A binder for this site on the Sel1 repeat family protein from Halomonas sp. PGE1 faced a mixed chemical problem. Aromatic and aliphatic side chains lay among acids and bases across a largely helical surface, so covering a nonpolar patch could also take water away from a nearby charge.

Target sequence: MVEKDYEEAVKWYRASADQGLDEGQNALASMYFYGQGVSKDYQKARDLYLLAAEQGNFESQKMLGDIFYQGIGVAQNYEESVKWYRLSAEQGYDLAQVMLSILYGQGRGVKRNFVIAHMLANLAAAQGNENGRRLRDTSERELTFEQIAEAQMLSSEWQPGMTIPTETSTWP

Starting minibinder, 84 residues: KKKKKKSSDSDGDDEVDEDLSVDEQYALILRSVRRDDRLEERVFDALFNGDDSVFYDPNVSSKALARALARAERVLARLKRRRQ

In silico complex, binder last:
Amino acid sequence: MVEKDYEEAVKWYRASADQGLDEGQNALASMYFYGQGVSKDYQKARDLYLLAAEQGNFESQKMLGDIFYQGIGVAQNYEESVKWYRLSAEQGYDLAQVMLSILYGQGRGVKRNFVIAHMLANLAAAQGNENGRRLRDTSERELTFEQIAEAQMLSSEWQPGMTIPTETSTWP
Amino acid sequence: KKKKKKSSDSDGDDEVDEDLSVDEQYALILRSVRRDDRLEERVFDALFNGDDSVFYDPNVSSKALARALARAERVLARLKRRRQ
Repeated sequence: MVEKDYEEAVKWYRASADQGLDEGQNALASMYFYGQGVSKDYQKARDLYLLAAEQGNFESQKMLGDIFYQGIGVAQNYEESVKWYRLSAEQGYDLAQVMLSILYGQGRGVKRNFVIAHMLANLAAAQGNENGRRLRDTSERELTFEQIAEAQMLSSEWQPGMTIPTETSTWP
Repeated sequence: KKKKKKSSDSDGDDEVDEDLSVDEQYALILRSVRRDDRLEERVFDALFNGDDSVFYDPNVSSKALARALARAERVLARLKRRRQ
């Protein structure tokens, strides 16, 4: 029953994707990524996510970030991962803000900066993301009071559509 | 060594293990993030195959589960509209 429902959904999402609609491209990509109604195919998933992400679909941008972070069907590339997560995070997507916070905390694909990691964690936590709260607490262990104040100021001024800084004044 | 952060009524996802380095803590949180990213698939498995273990998993927060349920319901609603 579930498999037949997925197979019917794939037909519909394929028609939507063929019309160039980013939501259909994202949905069909996810069906290939998870093997729902079709055999799992990371290459097809990535191609469809890319089409949707280029139209500004923030879920597809986050998924491309994951693909390059983990090297799923492509060579792992943290710099490429950062680029896609940033686009998604700048639209306010909490799951992308969490991942970009992790990348800044790890220094993968970017120079490590716990002020930016804390800022992004605050943004995700404000949306109710529990991993955002954990990331805020973790990054705080590495910050002075002045650095925490900068991170809090940056997150309090931020709204979806604004860029996320690549440098901060209190972080060496 | 300082003991784990006390948790009176919160689940295990809220704990910060102060014995871990910052790098180890980021790795732990990343593992939790990946688990949360798969919750929609687990919720569908519970709905259609009767494996309801996700609803009793102490590592899954109530908020994450609620968001996964909401996402699963939207997919189901889209499937039902497509069948009509």

All structures and binding effects described here came from computation, not from measurement. Each variant was compared with the parent sequence, meaning the best design up to that point. Mutations always refer to the binder, and target residues are identified as such.

## Variant 1: D14Q/E15F/L30I

In a binder loop, Asp14 lay near the like charge of target Glu130, and Glu15 grazed target Arg134. Leu30, in helix 1, rested against target Tyr69, Met99 and Ile102. In the D14Q/E15F/L30I variant, predicted recognition of the target was about equal to that of the parent sequence, which was retained. Neither new loop residue held a steady contact, and Ile30 kept only target Ile102. Relief of repulsion may have offset the reduced packing.

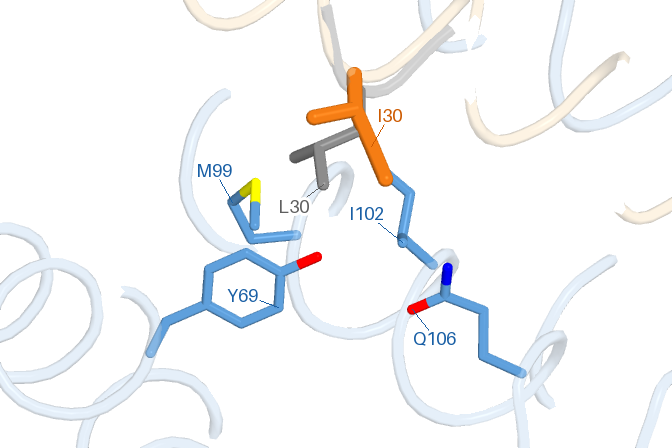
L30I beside target Tyr69, Met99, Ile102 and Gln106, with the old side chain gray, the new one orange and target residues blue. Only one of the repeated predictions is pictured each time, with dashes for its possible hydrogen bonds; some don't hold up in repeat predictions, and the text doesn't count them.

## Variant 2: D17A

Binder Asp17, in the same loop, only brushed target Arg141. The modelled grip of the D17A variant neither tightened nor loosened appreciably, and the mutation was not kept. Alanine made the same marginal contact, suggesting that the carboxylate had contributed little.

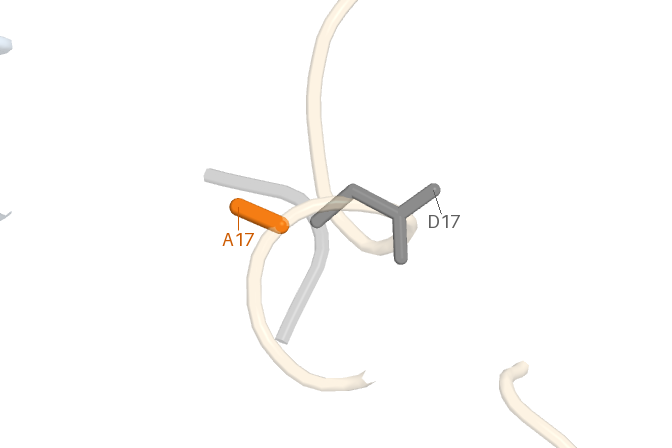
D17A, with no target residue near enough to be drawn.

## Variant 3: D13E/V16Q/I29V

In the loop, Asp13 had no stable partner and Val16 lightly touched target Asp137 and Arg141. Ile29, in helix 1, lay against target Asn131, Arg134 and Leu135. The D13E/V16Q/I29V variant was predicted to engage the target about as strongly as the parent sequence, and was set aside. Val29 preserved all three contacts, so a smaller branched side chain apparently sufficed. Neither new loop residue found a partner, although binder Gln25 gained hydrogen bonds to target Thr138 and Arg141.

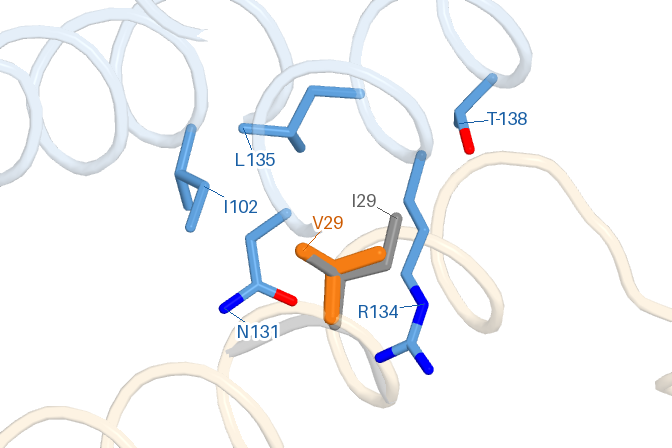
I29V among target Ile102, Asn131, Arg134, Leu135 and Thr138.

## Variant 4: L28F/V75T

Leu28, in helix 1, scarcely reached target Arg134, and Val75, in helix 2, had no lasting contact. L28F/V75T merited a look because it improved predicted binding, and it became the parent sequence. Phe28 made no steady contact, and Thr75 only grazed target Glu59. The binder shifted, however, bringing its Asp14 backbone and Val16 to target Arg134 and its Glu18 into a salt bridge with target Arg141. The benefit was probably indirect and could not be assigned to either mutation.

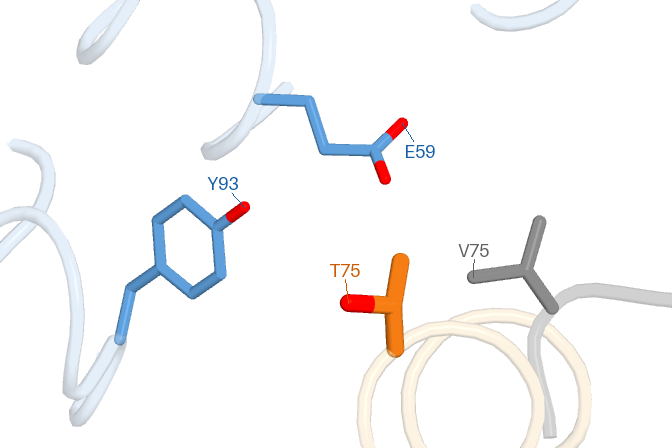
V75T near target Glu59 and Tyr93, with the old binder superimposed on the new pose.

## Variant 5: V33F/D36A/R82W

In helix 1, Val33 touched target Asn131 and Asp36 hydrogen-bonded to it. Arg82, in helix 2, formed a salt bridge with target Asp22 and lay against target Asn57 and Phe58. In the V33F/D36A/R82W variant, computed recognition was poorer than in the parent sequence, which stayed. The binder repositioned, with Phe33 against target Leu95, Val98 and Met99, Trp82 against target Tyr13, and Ala36 unpartnered. Loss of the Asp36 hydrogen bond may have outweighed the added nonpolar contact, but it was not tested alone.

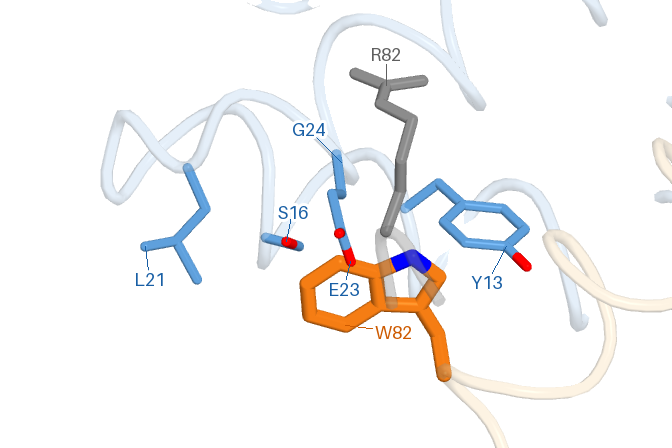
R82W near target Tyr13, Ser16, Leu21 and Glu23, with the old binder superimposed on the new pose.

## Variant 6: N49I/R78Y

Asn49, in helix 1, touched target Tyr6. Arg78, in helix 2, lay along target Phe58 and Tyr93 and paired with target Asp94. The predicted grip of the N49I/R78Y variant was essentially unchanged, and neither mutation was adopted. Ile49 reached target Asp5, Tyr6, Ala9 and Met31, whereas Tyr78 kept only target Phe58. Broader packing at one position may have compensated for the lost salt bridge at the other.

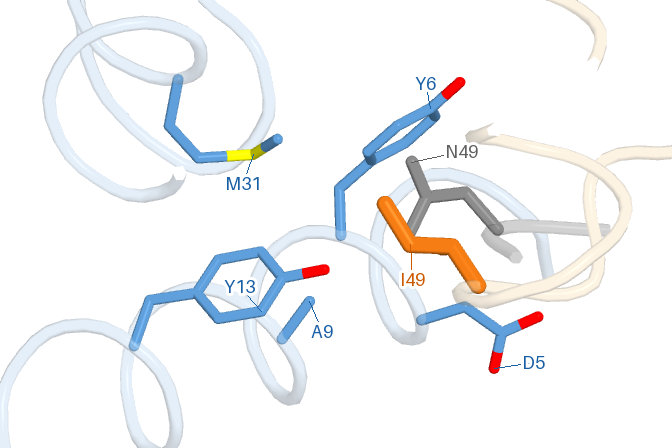
N49I among target Asp5, Tyr6, Ala9, Tyr13 and Met31.

## Variant 7: Y26R/D37K

In helix 1, Tyr26 sat among target Ile102, Gly105, Phe114, Leu135 and Thr138, while Asp37 paired with target Lys62 close to target Asp66. The Y26R/D37K variant was predicted to engage the target far less strongly than the parent sequence, and was discarded. It could not be placed reliably, so its contacts were unknown. Plausibly, Arg26 brought charge into a largely nonpolar pocket, and Lys37 may also have repelled target Lys62.

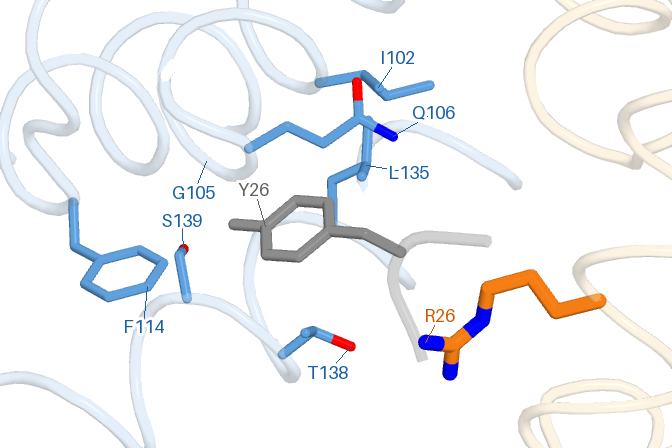
Y26R among target Ile102, Gly105, Phe114, Leu135 and Thr138, with the variant superimposed on the earlier pose.

## Variant 8: V33I/G50E/R78K

Val33 touched target Asn131, loop residue Gly50 had no partner, and Arg78 contacted target Phe58, Tyr93 and Asp94. V33I/G50E/R78K was of interest because it hardly moved predicted binding, leaving the parent sequence in place. Ile33 kept the same contact, Glu50 remained free, and Lys78 paired with target Glu59 instead. Binder Glu18 lost its salt bridge to target Arg141, which suggested that some ion pairs could be exchanged at little cost.

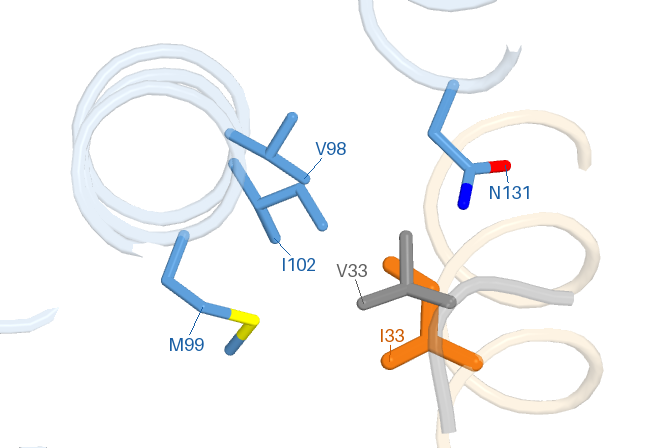
V33I beside target Val98, Met99, Ile102 and Asn131.

## Variant 9: E18P/R82E

Loop residue Glu18 formed a salt bridge with target Arg141, as Arg82 did with target Asp22. In the E18P/R82E variant, expected recognition roughly matched that of the parent sequence, which was kept. Pro18 only skimmed target Arg141, and Glu82 lay against the like-charged target Glu23. These contacts did not explain the tolerance, although salt bridges exposed to water often contribute little.

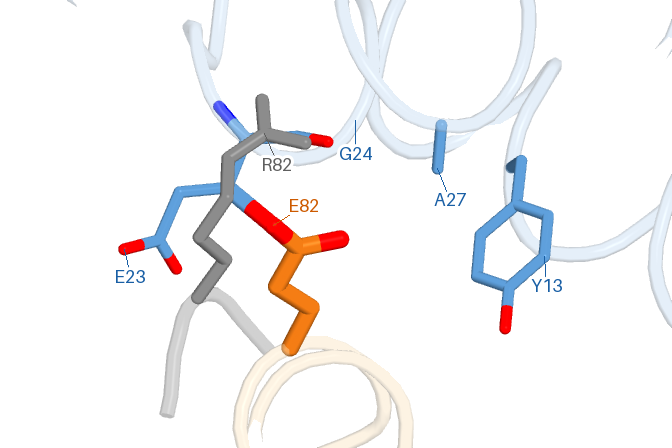
R82E near target Tyr13, Glu23, Gly24 and Ala27, with the old binder superimposed on the new pose.

## Variant 10: V22P

Val22, near the start of helix 1, rested on target Phe114 and Glu142. The modelled grip of the V22P variant tightened, and it became the parent sequence. Pro22 retained only target Glu142, but farther along the helix, binder Asp45 and Asn49 gained hydrogen bonds to target Tyr6 and Tyr13, respectively. Proline is well accommodated in a helix's first turn, and its rigidity may have helped seat the whole helix.

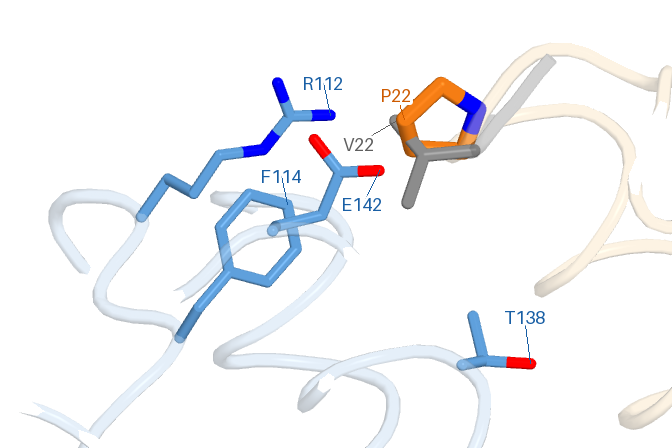
V22P beside target Arg112, Phe114, Thr138 and Glu142.

## Variant 11: R34Y

Arg34, in helix 1, paired with target Asp66, touched target Gln70 and Met99, and lay near the positive charge of target Lys62. The R34Y variant was computed to engage the target less strongly than the parent sequence, and was dropped. The tyrosine lay against target Tyr69 and Gln70. A rigid, neutral ring may have suited this partly polar region less than a flexible cation did.

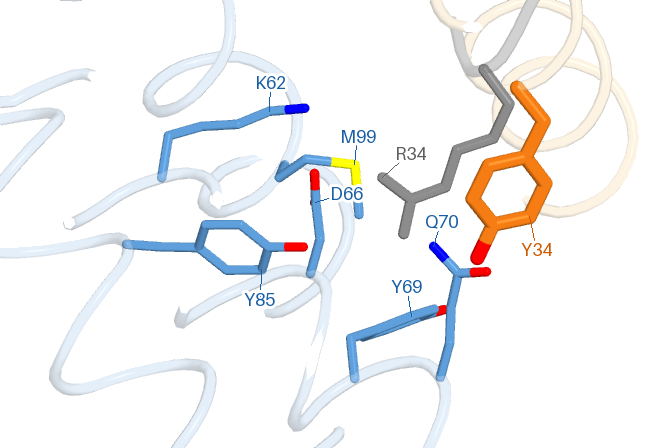
R34Y among target Lys62, Asp66, Tyr69, Gln70 and Met99.

## Variant 12: D37T/R71L/L79M

Asp37 paired with target Lys62 but lay close to the acidic target Asp66. In helix 2, Arg71 touched target Leu95, and Leu79 touched target Phe58 and Glu59. D37T/R71L/L79M deserved attention because it improved predicted binding, and all three mutations were carried forward. Thr37 hydrogen-bonded to target Lys62, Leu71 met target Leu95, and Met79 met target Phe58, while binder Arg34 lost its salt bridge. Threonine probably relieved repulsion while keeping a polar contact, and leucine may have better matched its nonpolar neighbour, but the contributions were not separated.

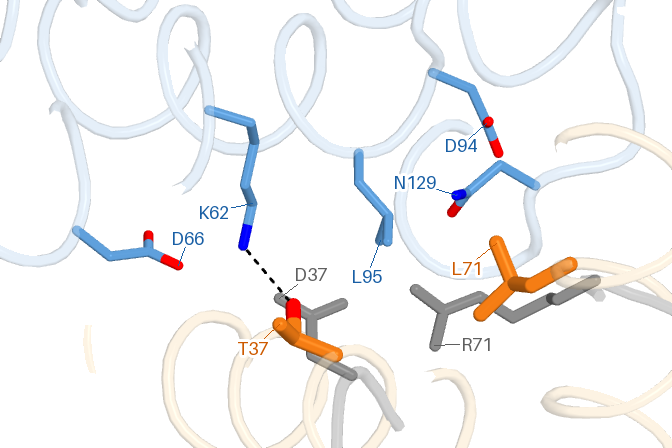
D37T and R71L with target Lys62, Asp66, Asp94, Leu95 and Asn129.

## Variant 13: R34Y

In the new parent sequence, Arg34 touched only target Gln70. In this R34Y variant, predicted recognition was far poorer, and arginine was retained. Tyrosine kept the same contact, but binder Thr37 and Glu40 lost their hydrogen bonds to target Lys62 and Tyr93, and binder Val33 left target Met99. With no Arg34 salt bridge left to break, the ring more likely disturbed the seating of the surrounding helix.

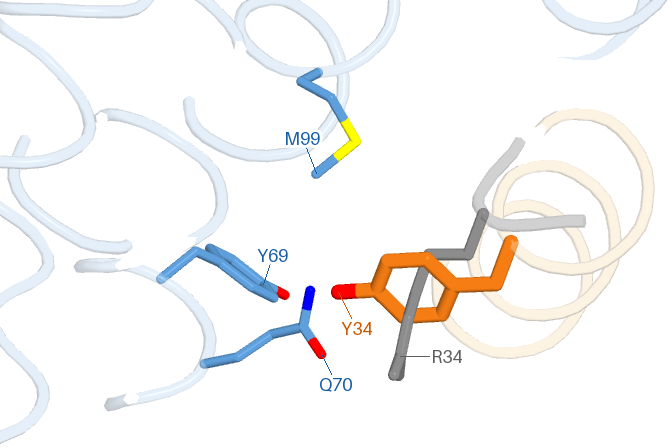
R34Y beside target Tyr69, Gln70 and Met99.

## Variant 14: R34Y/E41F/D45L

Along helix 1, Arg34 touched target Gln70, Glu41 lay on target Tyr34 near target Glu59, and Asp45 hydrogen-bonded to target Tyr6 and Gln36. The computed grip of the R34Y/E41F/D45L variant loosened greatly, and it was rejected. The new tyrosine kept target Gln70, Phe41 reached target Ser30, Met31, Tyr34 and Gln36, and Leu45 met target Tyr6, Tyr13 and Met31. However, the binder shifted and its Tyr26 lost target Phe114. R34Y alone could have accounted for the decline, which the added packing did not rescue.

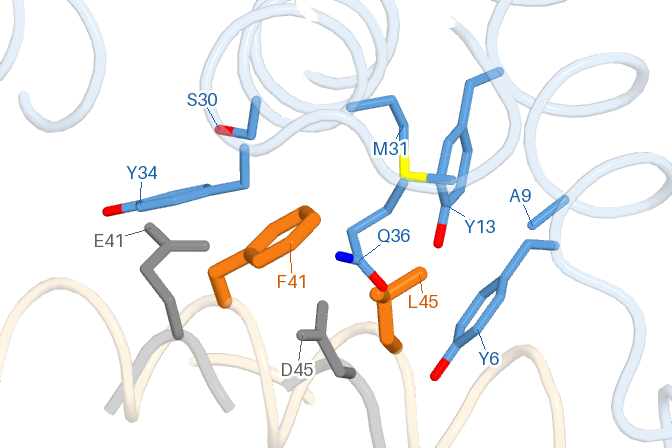
E41F and D45L with target Tyr6, Tyr13, Ser30, Met31, Tyr34 and Gln36.

## Variant 15: E18Y/R74W/R83N

Glu18 paired with target Arg141. In helix 2, Arg74 paired with target Asp94 and hydrogen-bonded to the backbone of target Gln127, while Arg83 paired with target Glu23. The E18Y/R74W/R83N variant was predicted to engage the target much less strongly than the parent sequence, and was not kept. In an altered pose, Tyr18 lay against target Asp137 and Arg141, but Trp74 and Asn83 had no stable partners. Since Glu18 had been replaceable in variant 9, losing one or both arginines seemed the likelier cause.

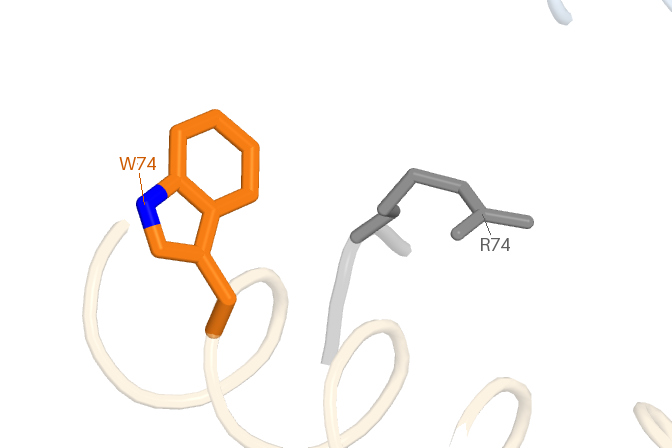
R74W, with the old binder superimposed on the new pose and no target residue near enough to be drawn.

## Variant 16: V33Y

Val33 lay against target Val98, Met99 and Asn131. V33Y was worth noting because it left predicted binding about the same, so valine stayed. Tyr33 hydrogen-bonded to target Asp66 and touched target Leu95, Val98 and Met99, while binder Thr37 and Glu40 lost their hydrogen bonds to the target. There was apparently room for a ring, with gains and losses roughly cancelling.

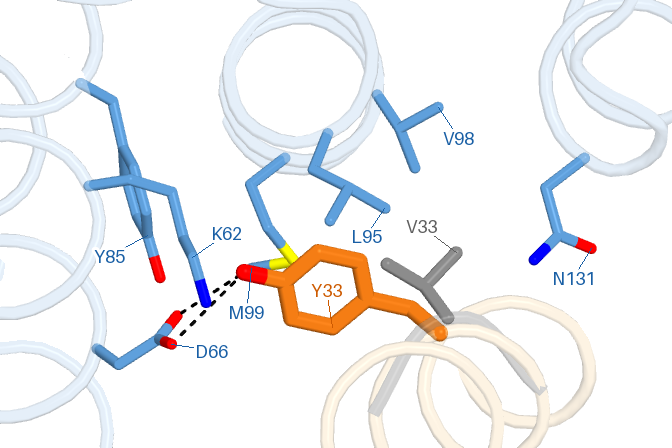
V33Y among target Lys62, Asp66, Leu95, Val98, Met99 and Asn131.

## Variant 17: R38N

Arg38, in helix 1, rested on target Tyr34. The expected grip of the R38N variant loosened sharply, and the parent sequence stood. Asn38 held no steady contact, and the binder moved, losing the links from its Ser32, Val33 and Thr37 to target Asn131, Met99 and Lys62. Asparagine was probably too short to reach a ring that had helped position the helix.

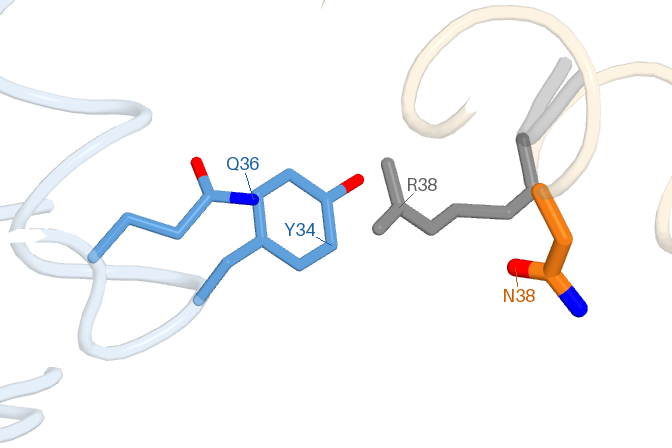
R38N beside target Tyr34 and Gln36.

## Variant 18: E40Q

Glu40, in helix 1, hydrogen-bonded to target Tyr93. In the E40Q variant, modelled recognition was far poorer than in the parent sequence, and glutamate was retained. Gln40 found no lasting partner, the pose changed, and binder Ser32, Val33 and Thr37 lost the same links as in variant 17. A carboxylate generally accepts hydrogen bonds more strongly than an amide, but variant 16 had lost this bond without penalty, so the charge itself may have mattered.

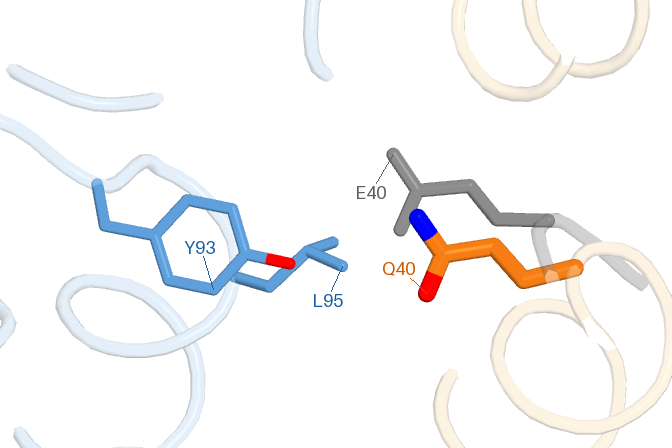
E40Q beside target Tyr93 and Leu95.

## The final design and the target's preferences

The best design was variant 12, which carried V22P/L28F/D37T/R71L/V75T/L79M. It was predicted to bind far better than the starting design, and its interface was modelled with confidence.

Final sequence: KKKKKKSSDSDGDDEVDEDLSPDEQYAFILRSVRRDTRLEERVFDALFNGDDSVFYDPNVSSKALARALALAERTLARMKRRRQ

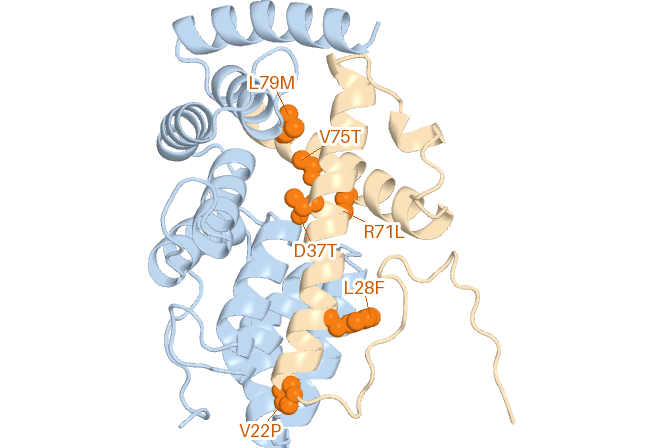
The final complex, with the target pale blue, the binder pale orange and side chains that differ from the start shown as orange spheres.

The predictions favored a long helix 1 with a nonpolar stretch, in which Tyr26, Ile29, Leu30 and Val33 covered the surface around target Met99, Ile102, Phe114 and Leu135. Positions 29 and 30 tolerated similar aliphatic residues in combined variants, and position 33 accepted even tyrosine. Proline at position 22 was the only mutation shown to help by itself.

Farther along, the predictions favored polar side chains: arginine at 34, a long arginine at 38 against target Tyr34, and an acid at 40 facing target Tyr93. With less certainty, they supported a hydrogen-bonding residue at 36 and a small, neutral hydroxyl at 37 near target Lys62 and Asp66. On helix 2, the preferred design placed Leu71 and Met79 against target Leu95 and Phe58, and Arg74 and Arg83 opposite target Asp94 and Glu23, although none was tested singly. The loop side chains examined, along with Arg78 and Arg82, appeared more replaceable.

The predictions argued against tyrosine at 34, shortening Arg38 and neutralizing Glu40. They also disfavored placing positive charges at both 26 and 37, or removing Arg74 and Arg83 together. Trading polar contacts for additional nonpolar packing was no dependable route to better predicted binding.